Side-chain swaps in a nanobody against 3-oxo-tetronate 4-phosphate decarboxylase

The target, from an uncultured Intestinimonas species: MKYMPERRLFCELGRRMWEKGWVAANDGNLSMRVESGQLLVTPAGVSKGFMTPDMILLLDASGEPLDPGSPWVPSSELLLHLRCYELHGEINGVCHAHPPYATAFACARLPIDVPILGETLMSLGPVPCAPYARTGTPALALVAAPLLAKYNGVLLANHGAVTLGSDLQAAYLRMETLEHTARIHLNTRLLGGGVSLTSEEAAELR

The starting nanobody: EVQLVESGGGVVQPGGSLRLSCVASRITVANSLNAWYRQTPGNQRDWLATIGVRGRIYYADSVKGRFTVSRDNAKNTVYLQMNSLRPEDTALYYCRDSWINYWGQGTLVTVSS

The predicted pose of the binder on its target:
């Protein structure tokens, strides 16, 4: 089976996503760009905490499965992943999940773009919220595309979040940072609001 | 209705060339992820080449260096230039729009002496 180390990484990250509560039932999806524009993607209808390497699908650059006789089908949100790769030549990983704190901001249709954490500025940057569109449709990829072209993470209104990376692990770690940051933002609002870094303080980080 | 209509197939000798065309209606090829596939009887469709929205191009290893995909936005047409054709290239060739998951009807290419 081609790409066994990569397929094992999908399974490990899926298990971590499930353990962290970012996914429920069959939701969430990961993808990785490999040779010749081909993609590895998580299957539809499978809990991401229960994946085995054979469940990860190899697709051509246009999103058609290459594995003969596989009983698995690609994630229903494949078009969102394909759009990310078309927007960026340097991106080789995409993570989509429903982490509760980030998803709460998405359901409130609020961005996470106030610089209250220096490390978040350096690794993730601001996270806008894309307009609502129905999941599993071309419209979702289209409304998110202007933001996915510019930002490392994007909230999807009333849905969840997407993060991009130079590889799959980088995309996953950005989702960790996004959820961690979202939780801190929510908690600072309970304390009367966070204090933003000044432009000078933010500039010192780079 | 969306249509993708392939043409340019035919009979050609080994070592010859053909250019396939895929004319789109009711969609714009410039805003889409277009691909070429081929199929022999009893087998899955084989992916050959993809041209993306931003013009990124990918080829299957089996045709890299022999086949070239291109797009003419003014004619709303995607092309597949096939050079150095071999008998194993004999197949029904399909154009696909991956964005709307739509397939053309195919055009037959026969490579025989």
């Amino acid at each position: 089976m081609k790409y066994m180390p990569e397929r094992r990484l999908f399974c490990e990250l899926g298990r971590r996503m499930w353990e962290k509560g970012w996914v429920a039932a069959n939701d969430g999806n990961l993808s990785m760009r490999v040779e010749s524009g081909q993609l590895l993607v998580t299957p539809a209808g499978v809990s991401k905490g229960f994946m085995t390497p054979d469940m990860i699908l190899l697709l051509d650059a246009s999103g058609e499965p290459l594995d003969p006789g596989s009983p698995w089908v690609p994630s229903s949100e494949l078009l969102l992943h394909l759009r990310c790769y078309e927007l960026h030549g340097e991106i080789n990983g995409v993570c989509h999940a429903h982490p509760p704190y980030a998803t709460a901001f998405a359901c409130a249709r609020l961005p996470i773009d106030v610089p209250i954490l220096g490390e978040t500025l350096m690794s993730l940057g601001p996270v806008p919220c894309a307009p609502y569109a129905r999941t599993g449709t071309p419209a979702l990829a289209l409304v998110a595309a202007p933001l996915l072209a510019k930002y490392n993470g994007v909230l999807l209104a009333n849905h969840g979040a997407v993060t991009l990376g130079s590889d799959l692990q980088a995309a996953y770690l950005r989702m960790e940072t996004l959820e961690h940051t979202a939780r801190i933002h929510l908690n600072t609002r309970l304390l009367g609001g966070g204090v933003s870094l000044t432009s000078e303080e933010a500039a010192e980080l780079r | 209705e969306v249509q993708l209509v392939e043409s340019g197939g035919g009979v050609v000798q080994p070592g010859g060339s053909l250019r396939l065309s895929c004319v789109a209606s009711r969609i714009t090829v410039a805003n889409s992820l277009n691909a070429w596939y081929r199929q022999t009887p009893g087998n899955q469709r084989d992916w050959l080449a993809t041209i993306g929205v931003r013009g990124r191009i990918y080829y299957a290893d089996s045709v890299k260096g022999r086949f070239t995909v291109s797009r003419d936005n003014a004619k709303n047409t995607v092309y597949l230039q096939m050079n150095s054709l071999r008998p194993e290239d004999t197949a029904l060739y399909y154009c696909r729009d991956s964005w709307i998951n739509y397939w053309g009807q195919g055009t037959l290419v026969t490579v025989s002496s």

The site comprised a target helix carrying Leu79, Leu82, Arg83, Glu86 and Leu87, a loop from Asp60 to Glu64, and a patch around Arg33, Ser36 and Gly37. The nanobody's three CDR loops and several framework residues met this surface. Numbering is sequential along each chain, with no antibody scheme, and all swaps are in the nanobody. Every structure and binding outcome here was computed, and nothing was measured.

The interaction made by the p.Gly52Lys variant was predicted to lose a great deal of strength against the starting design. Gly52, in CDR2, had only grazed target Glu86, and with lysine no reliable pose emerged. A positive charge might suit that glutamate, but there was probably no room for a long side chain.

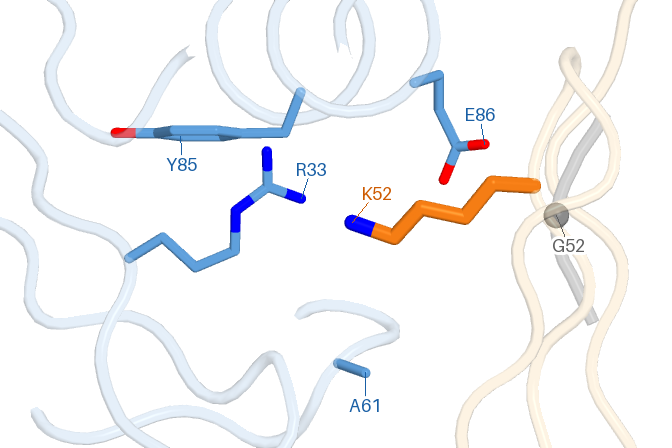
The p.Gly52Lys swap near target Arg33, Ala61, Tyr85 and Glu86, with the old residue gray, the new one orange and the target blue. Only one of the repeated predictions is pictured each time, with dashes for its possible hydrogen bonds; the description keeps to bonds found in a majority of the models.

Honestly, the p.Leu33Ile/p.Tyr58Asp mutant looked like a big step backward in predicted binding. Leu33 in CDR1 had rested against target Leu82 and Glu86, while Tyr58 in CDR2 hydrogen-bonded to target Arg33 and covered Ser36, Gly37 and Ala61. The variant could not be placed with confidence. Either the altered branching or the missing ring could have been responsible.

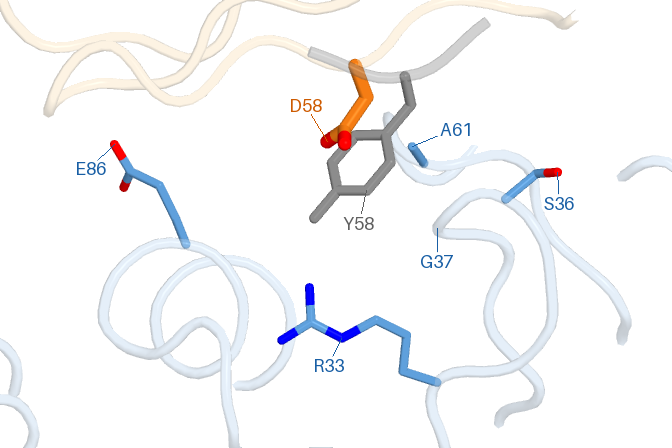
The p.Tyr58Asp swap with target Arg33, Ser36, Gly37, Ala61 and Glu86.

The sequence containing p.Gly52His was expected to bind more loosely than the starting design. The drop was smaller than with lysine, though the pose was again uncertain. Two different bulky replacements faring poorly suggested that the spot beside target Glu86 needed glycine's small size or backbone freedom.

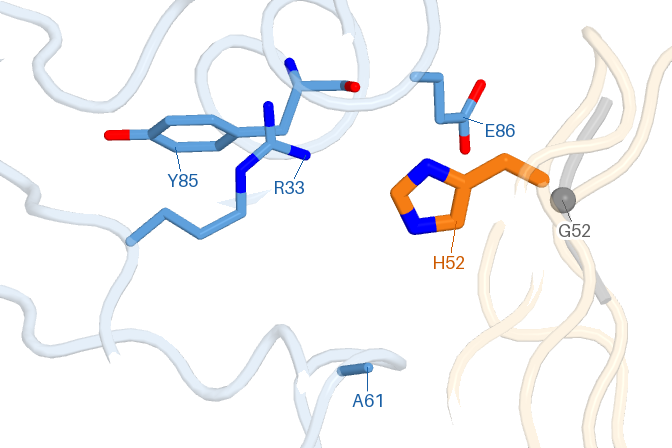
The p.Gly52His swap with target Arg33, Ala61, Tyr85 and Glu86.

In the p.Arg56Phe variant, the modelled interaction was greatly weakened. Arg56 in CDR2 had hydrogen-bonded to the backbone of target Glu86 and leaned on His88. No dependable pose was found with phenylalanine, whose rigid, nonpolar ring may have been ill suited to this polar spot at the helix end.

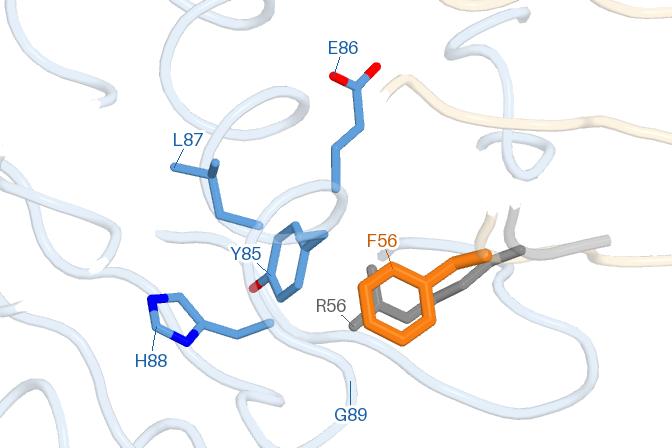
The p.Arg56Phe swap beside target residues Tyr85 through Gly89.

For p.Arg56Lys/p.Ser98Asn, the computed result was a large loss relative to the starting design, with no settled pose. Lysine kept the charge of Arg56 but had less reach toward the target's Glu86 backbone. Asparagine added bulk in CDR3, where Ser98 had hydrogen-bonded to the backbone of target Ser62. The two effects could not be separated.

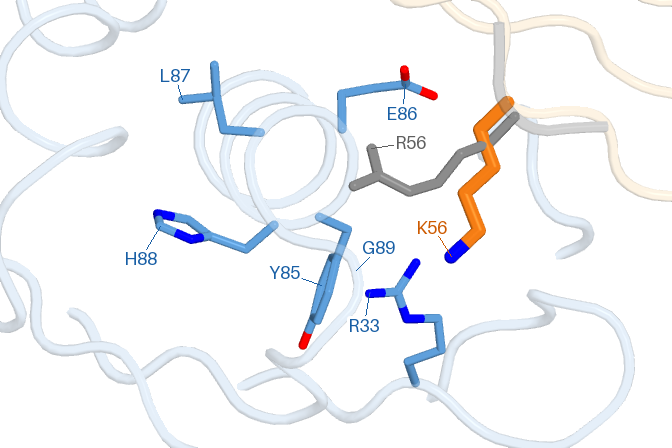
The p.Arg56Lys swap with target Arg33 and Tyr85 through Gly89.

The interaction made by p.Trp99Phe was predicted to gain considerable strength over the starting design, making this variant the current lead. In CDR3, Trp99 had touched target Leu79, Arg83 and Ala141, whereas phenylalanine lay against Leu82, Arg83 and Glu86. The smaller ring apparently fitted better against the leucine and the aliphatic stems of the two charged residues. Binder Arg56 lost its hydrogen bond to the Glu86 backbone, so that bond was evidently dispensable here.

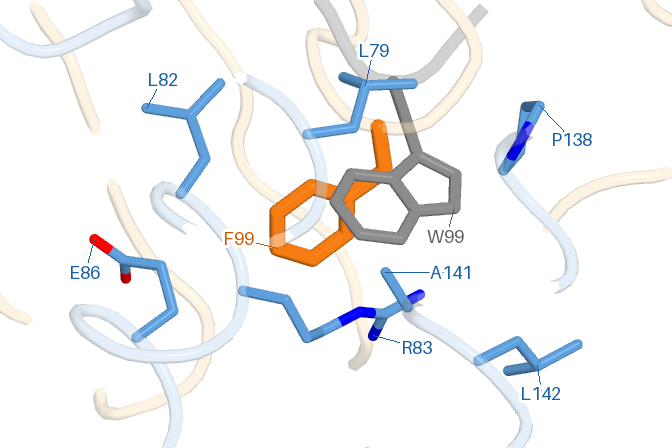
The p.Trp99Phe swap with target Leu79, Leu82, Arg83, Glu86 and Ala141.

The p.Thr28Ser/p.Ser98Ala mutant looked like an improvement in predicted binding, and both swaps entered the current lead. Position 28 in CDR1 made no consistent target contact either way. Ala98 traded serine's hydrogen bond for simple packing on target Ser62. Binder Leu33 also reached Ser62, and Arg56 found the backbone of target Gly89. A closer fit around the loop was plausible, though neither swap was tested alone.

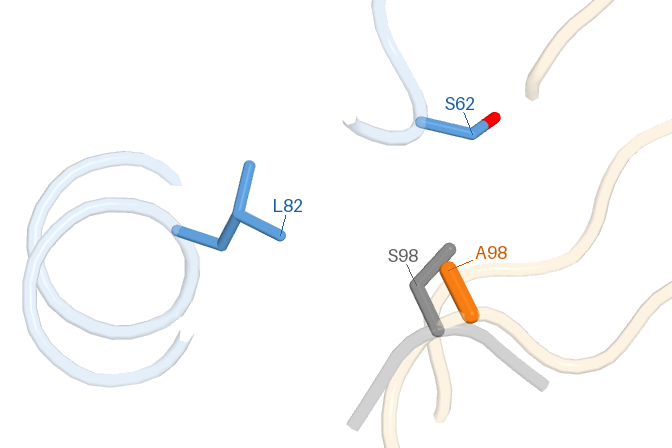
The p.Ser98Ala swap with target Ser62 and Leu82.

The sequence containing p.Leu33Val/p.Arg96Tyr was expected to bind far more loosely than the current lead, and it gave no trustworthy pose. Leu33 had spanned target Ser62, Leu82 and Glu86, perhaps too far for valine. Arg96 in CDR3 had hydrogen-bonded to the Ser62 backbone and formed a salt bridge with target Glu64, which neutral tyrosine could not reproduce. Either change might have caused the loss.

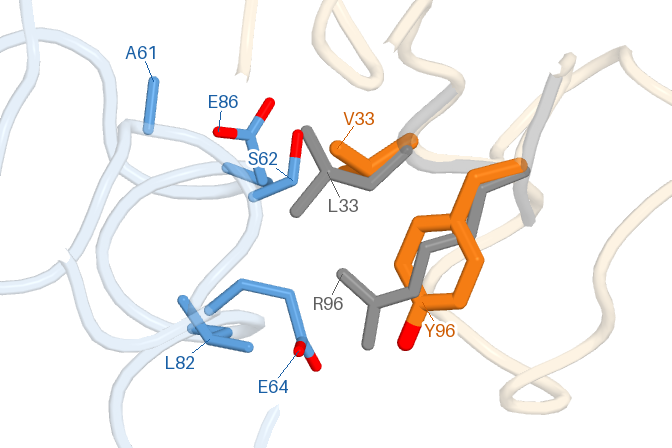
The p.Leu33Val/p.Arg96Tyr variant laid onto the earlier design's pose, with target Ala61, Ser62, Glu64, Leu82 and Glu86.

In the p.Asn34Met/p.Ile57Thr variant, the modelled interaction was strengthened, and it became the current lead. Asn34 in CDR1 had only brushed target Ser62, and neither Met34 nor position 57 in CDR2, before or after, held a steady contact. Binder Arg56 no longer sat near the like charge of target Arg33, which may have eased repulsion. The swapped residues' own contacts did not explain the gain.

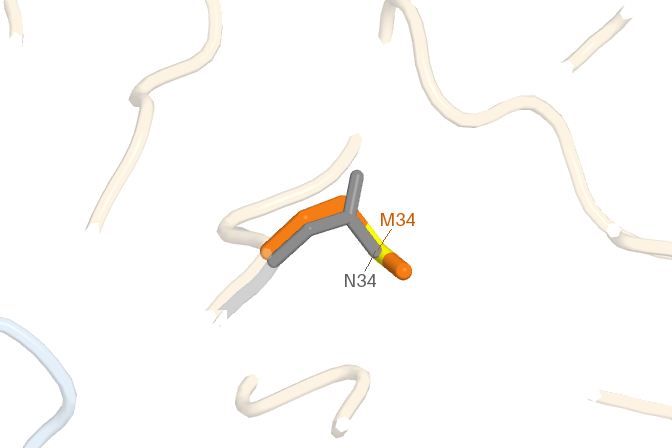
The p.Asn34Met swap, with no target residue close enough to be drawn.

For p.Asn31Asp/p.Phe99Leu, the predicted result was a large loss relative to the current lead. Position 31 in CDR1 barely reached target Arg83, even with a negative charge. Leu99 kept target Leu82 but gave up Arg83 and Glu86, and binder Arg54 also came off Glu86. Losing the flat ring seemed the likelier cause, although the aspartate could have contributed.

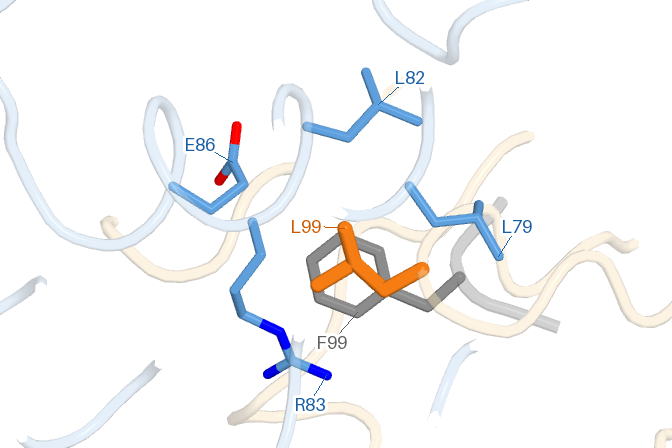
The p.Phe99Leu swap with target Leu79, Leu82, Arg83 and Glu86.

The interaction made by p.Phe99Tyr was computed to be much weaker than that of the current lead. The pose shifted, leaving tyrosine only skimming target Leu79, Arg83 and Glu86, while binder Leu33 and Arg54 lost their packing on Glu86. The added hydroxyl was presumably too large or too polar for the space phenylalanine had filled.

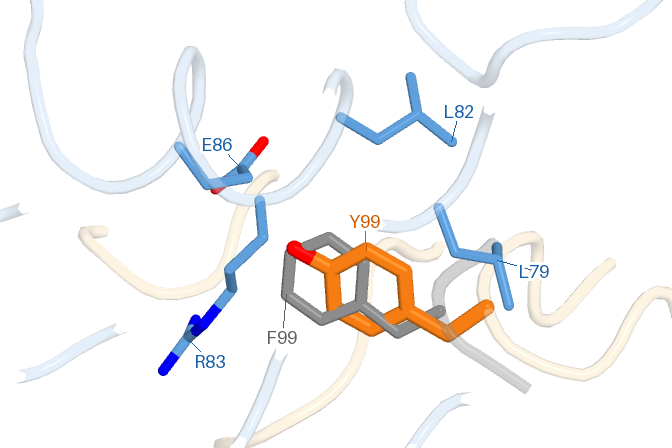
The p.Phe99Tyr swap with target Leu79, Leu82, Arg83 and Glu86.

Honestly, the p.Thr50Ser mutant looked like a wash in predicted binding, and the current lead kept threonine. Serine preserved this CDR2 position's hydrogen bond to target Ser62 but lost the packing on Ala61 and Ser62. Binder Tyr58 gained a hydrogen bond to target Glu86 as Val53 lost its backbone bond there. The methyl group seemed to matter little.

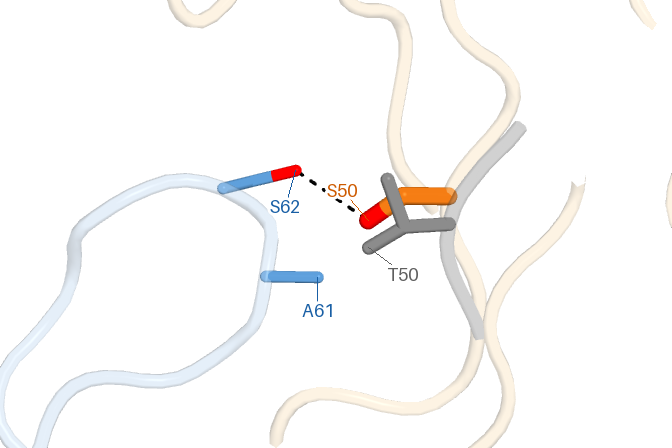
The p.Thr50Ser swap with target Ala61 and Ser62.

The sequence containing p.Ala98Leu was expected to bind much more loosely than the current lead. Alanine had sat directly against target Ser62, and leucine yielded no convincing pose. Since serine and alanine had both been accommodated, crowding was the natural inference.

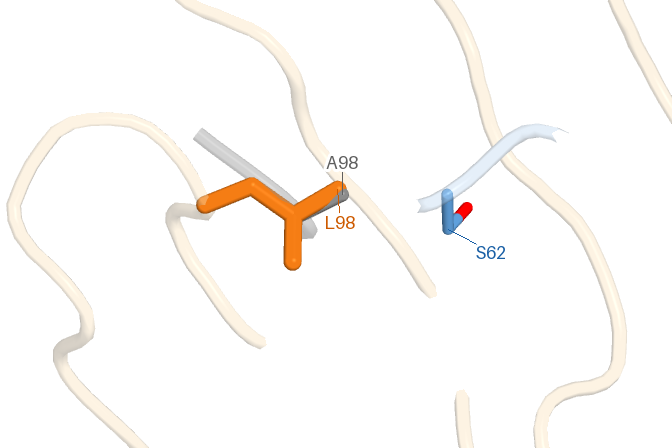
The p.Ala98Leu swap beside target Ser62.

In the p.Leu33Arg/p.Val53His variant, the modelled interaction was sharply weakened relative to the current lead, and the pose was unresolved. Arginine put a charge where Leu33 had packed between target Ser62, Leu82 and Glu86. Histidine enlarged CDR2's Val53, which had rested on Glu86 and bonded to it through its own backbone. Either could have disturbed the fit, despite the nearby negative charge.

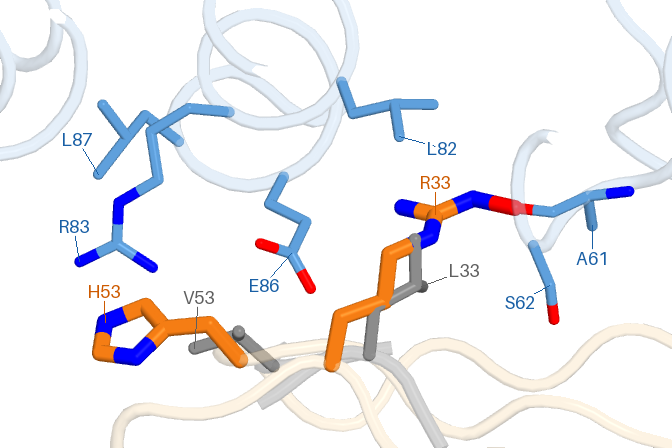
The p.Leu33Arg/p.Val53His swaps with target Ala61, Ser62, Leu82, Arg83, Glu86 and Leu87.

For p.Tyr58Asn, the computed result was a large loss relative to the current lead. Tyrosine had covered target Ser36, Gly37 and Ala61, while asparagine reached only Ala61. Binder Thr50 lost its hydrogen bond to target Ser62, Arg54 left Glu86, and Arg56 came close to the like-charged Arg33. A new bond from binder Arg96 to Ser62 did not compensate. The broad ring probably helped seat all of CDR2.

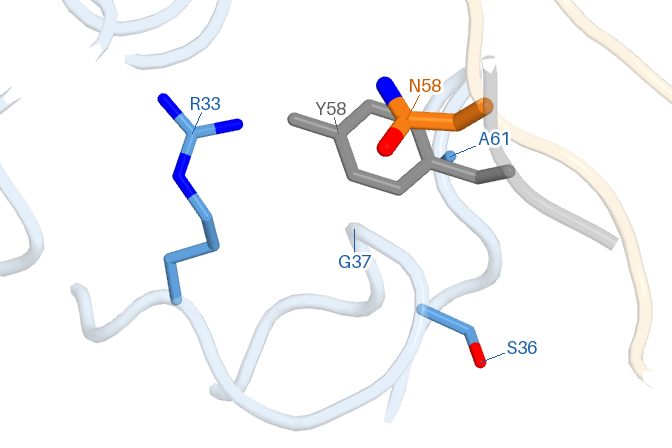
The p.Tyr58Asn swap with target Arg33, Ser36, Gly37 and Ala61.

The best design overall carried p.Thr28Ser/p.Asn34Met/p.Ile57Thr/p.Ser98Ala/p.Trp99Phe. It had a confidently modelled interface and far better predicted binding than the start.

Its sequence: EVQLVESGGGVVQPGGSLRLSCVASRISVANSLMAWYRQTPGNQRDWLATIGVRGRTYYADSVKGRFTVSRDNAKNTVYLQMNSLRPEDTALYYCRDAFINYWGQGTLVTVSS

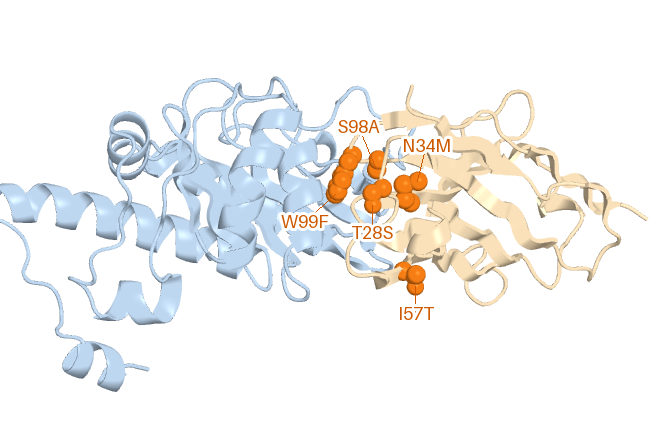
The whole final complex, with the target pale blue, the binder pale orange and the side chains that differ from the start as orange spheres.

Against the target's Leu82, Arg83 and Glu86, the predictions favored phenylalanine at binder position 99 over tryptophan or tyrosine, and probably leucine. Leu33 and Val53 packed alongside it on the helix, though they were only changed in paired swaps. At the target's Asp60 to Glu64 loop, they favored a small residue at 98 and accepted either threonine or serine as the hydroxyl at 50. The best model also kept Arg96 paired with target Glu64, supported by framework Tyr37, Trp47 and Trp103. Over target Ser36, Gly37 and Ala61, they favored the broad ring of Tyr58. The things to avoid, on these predictions, were bulk at binder positions 52 and 98, phenylalanine in place of Arg56, and a short polar side chain at 58.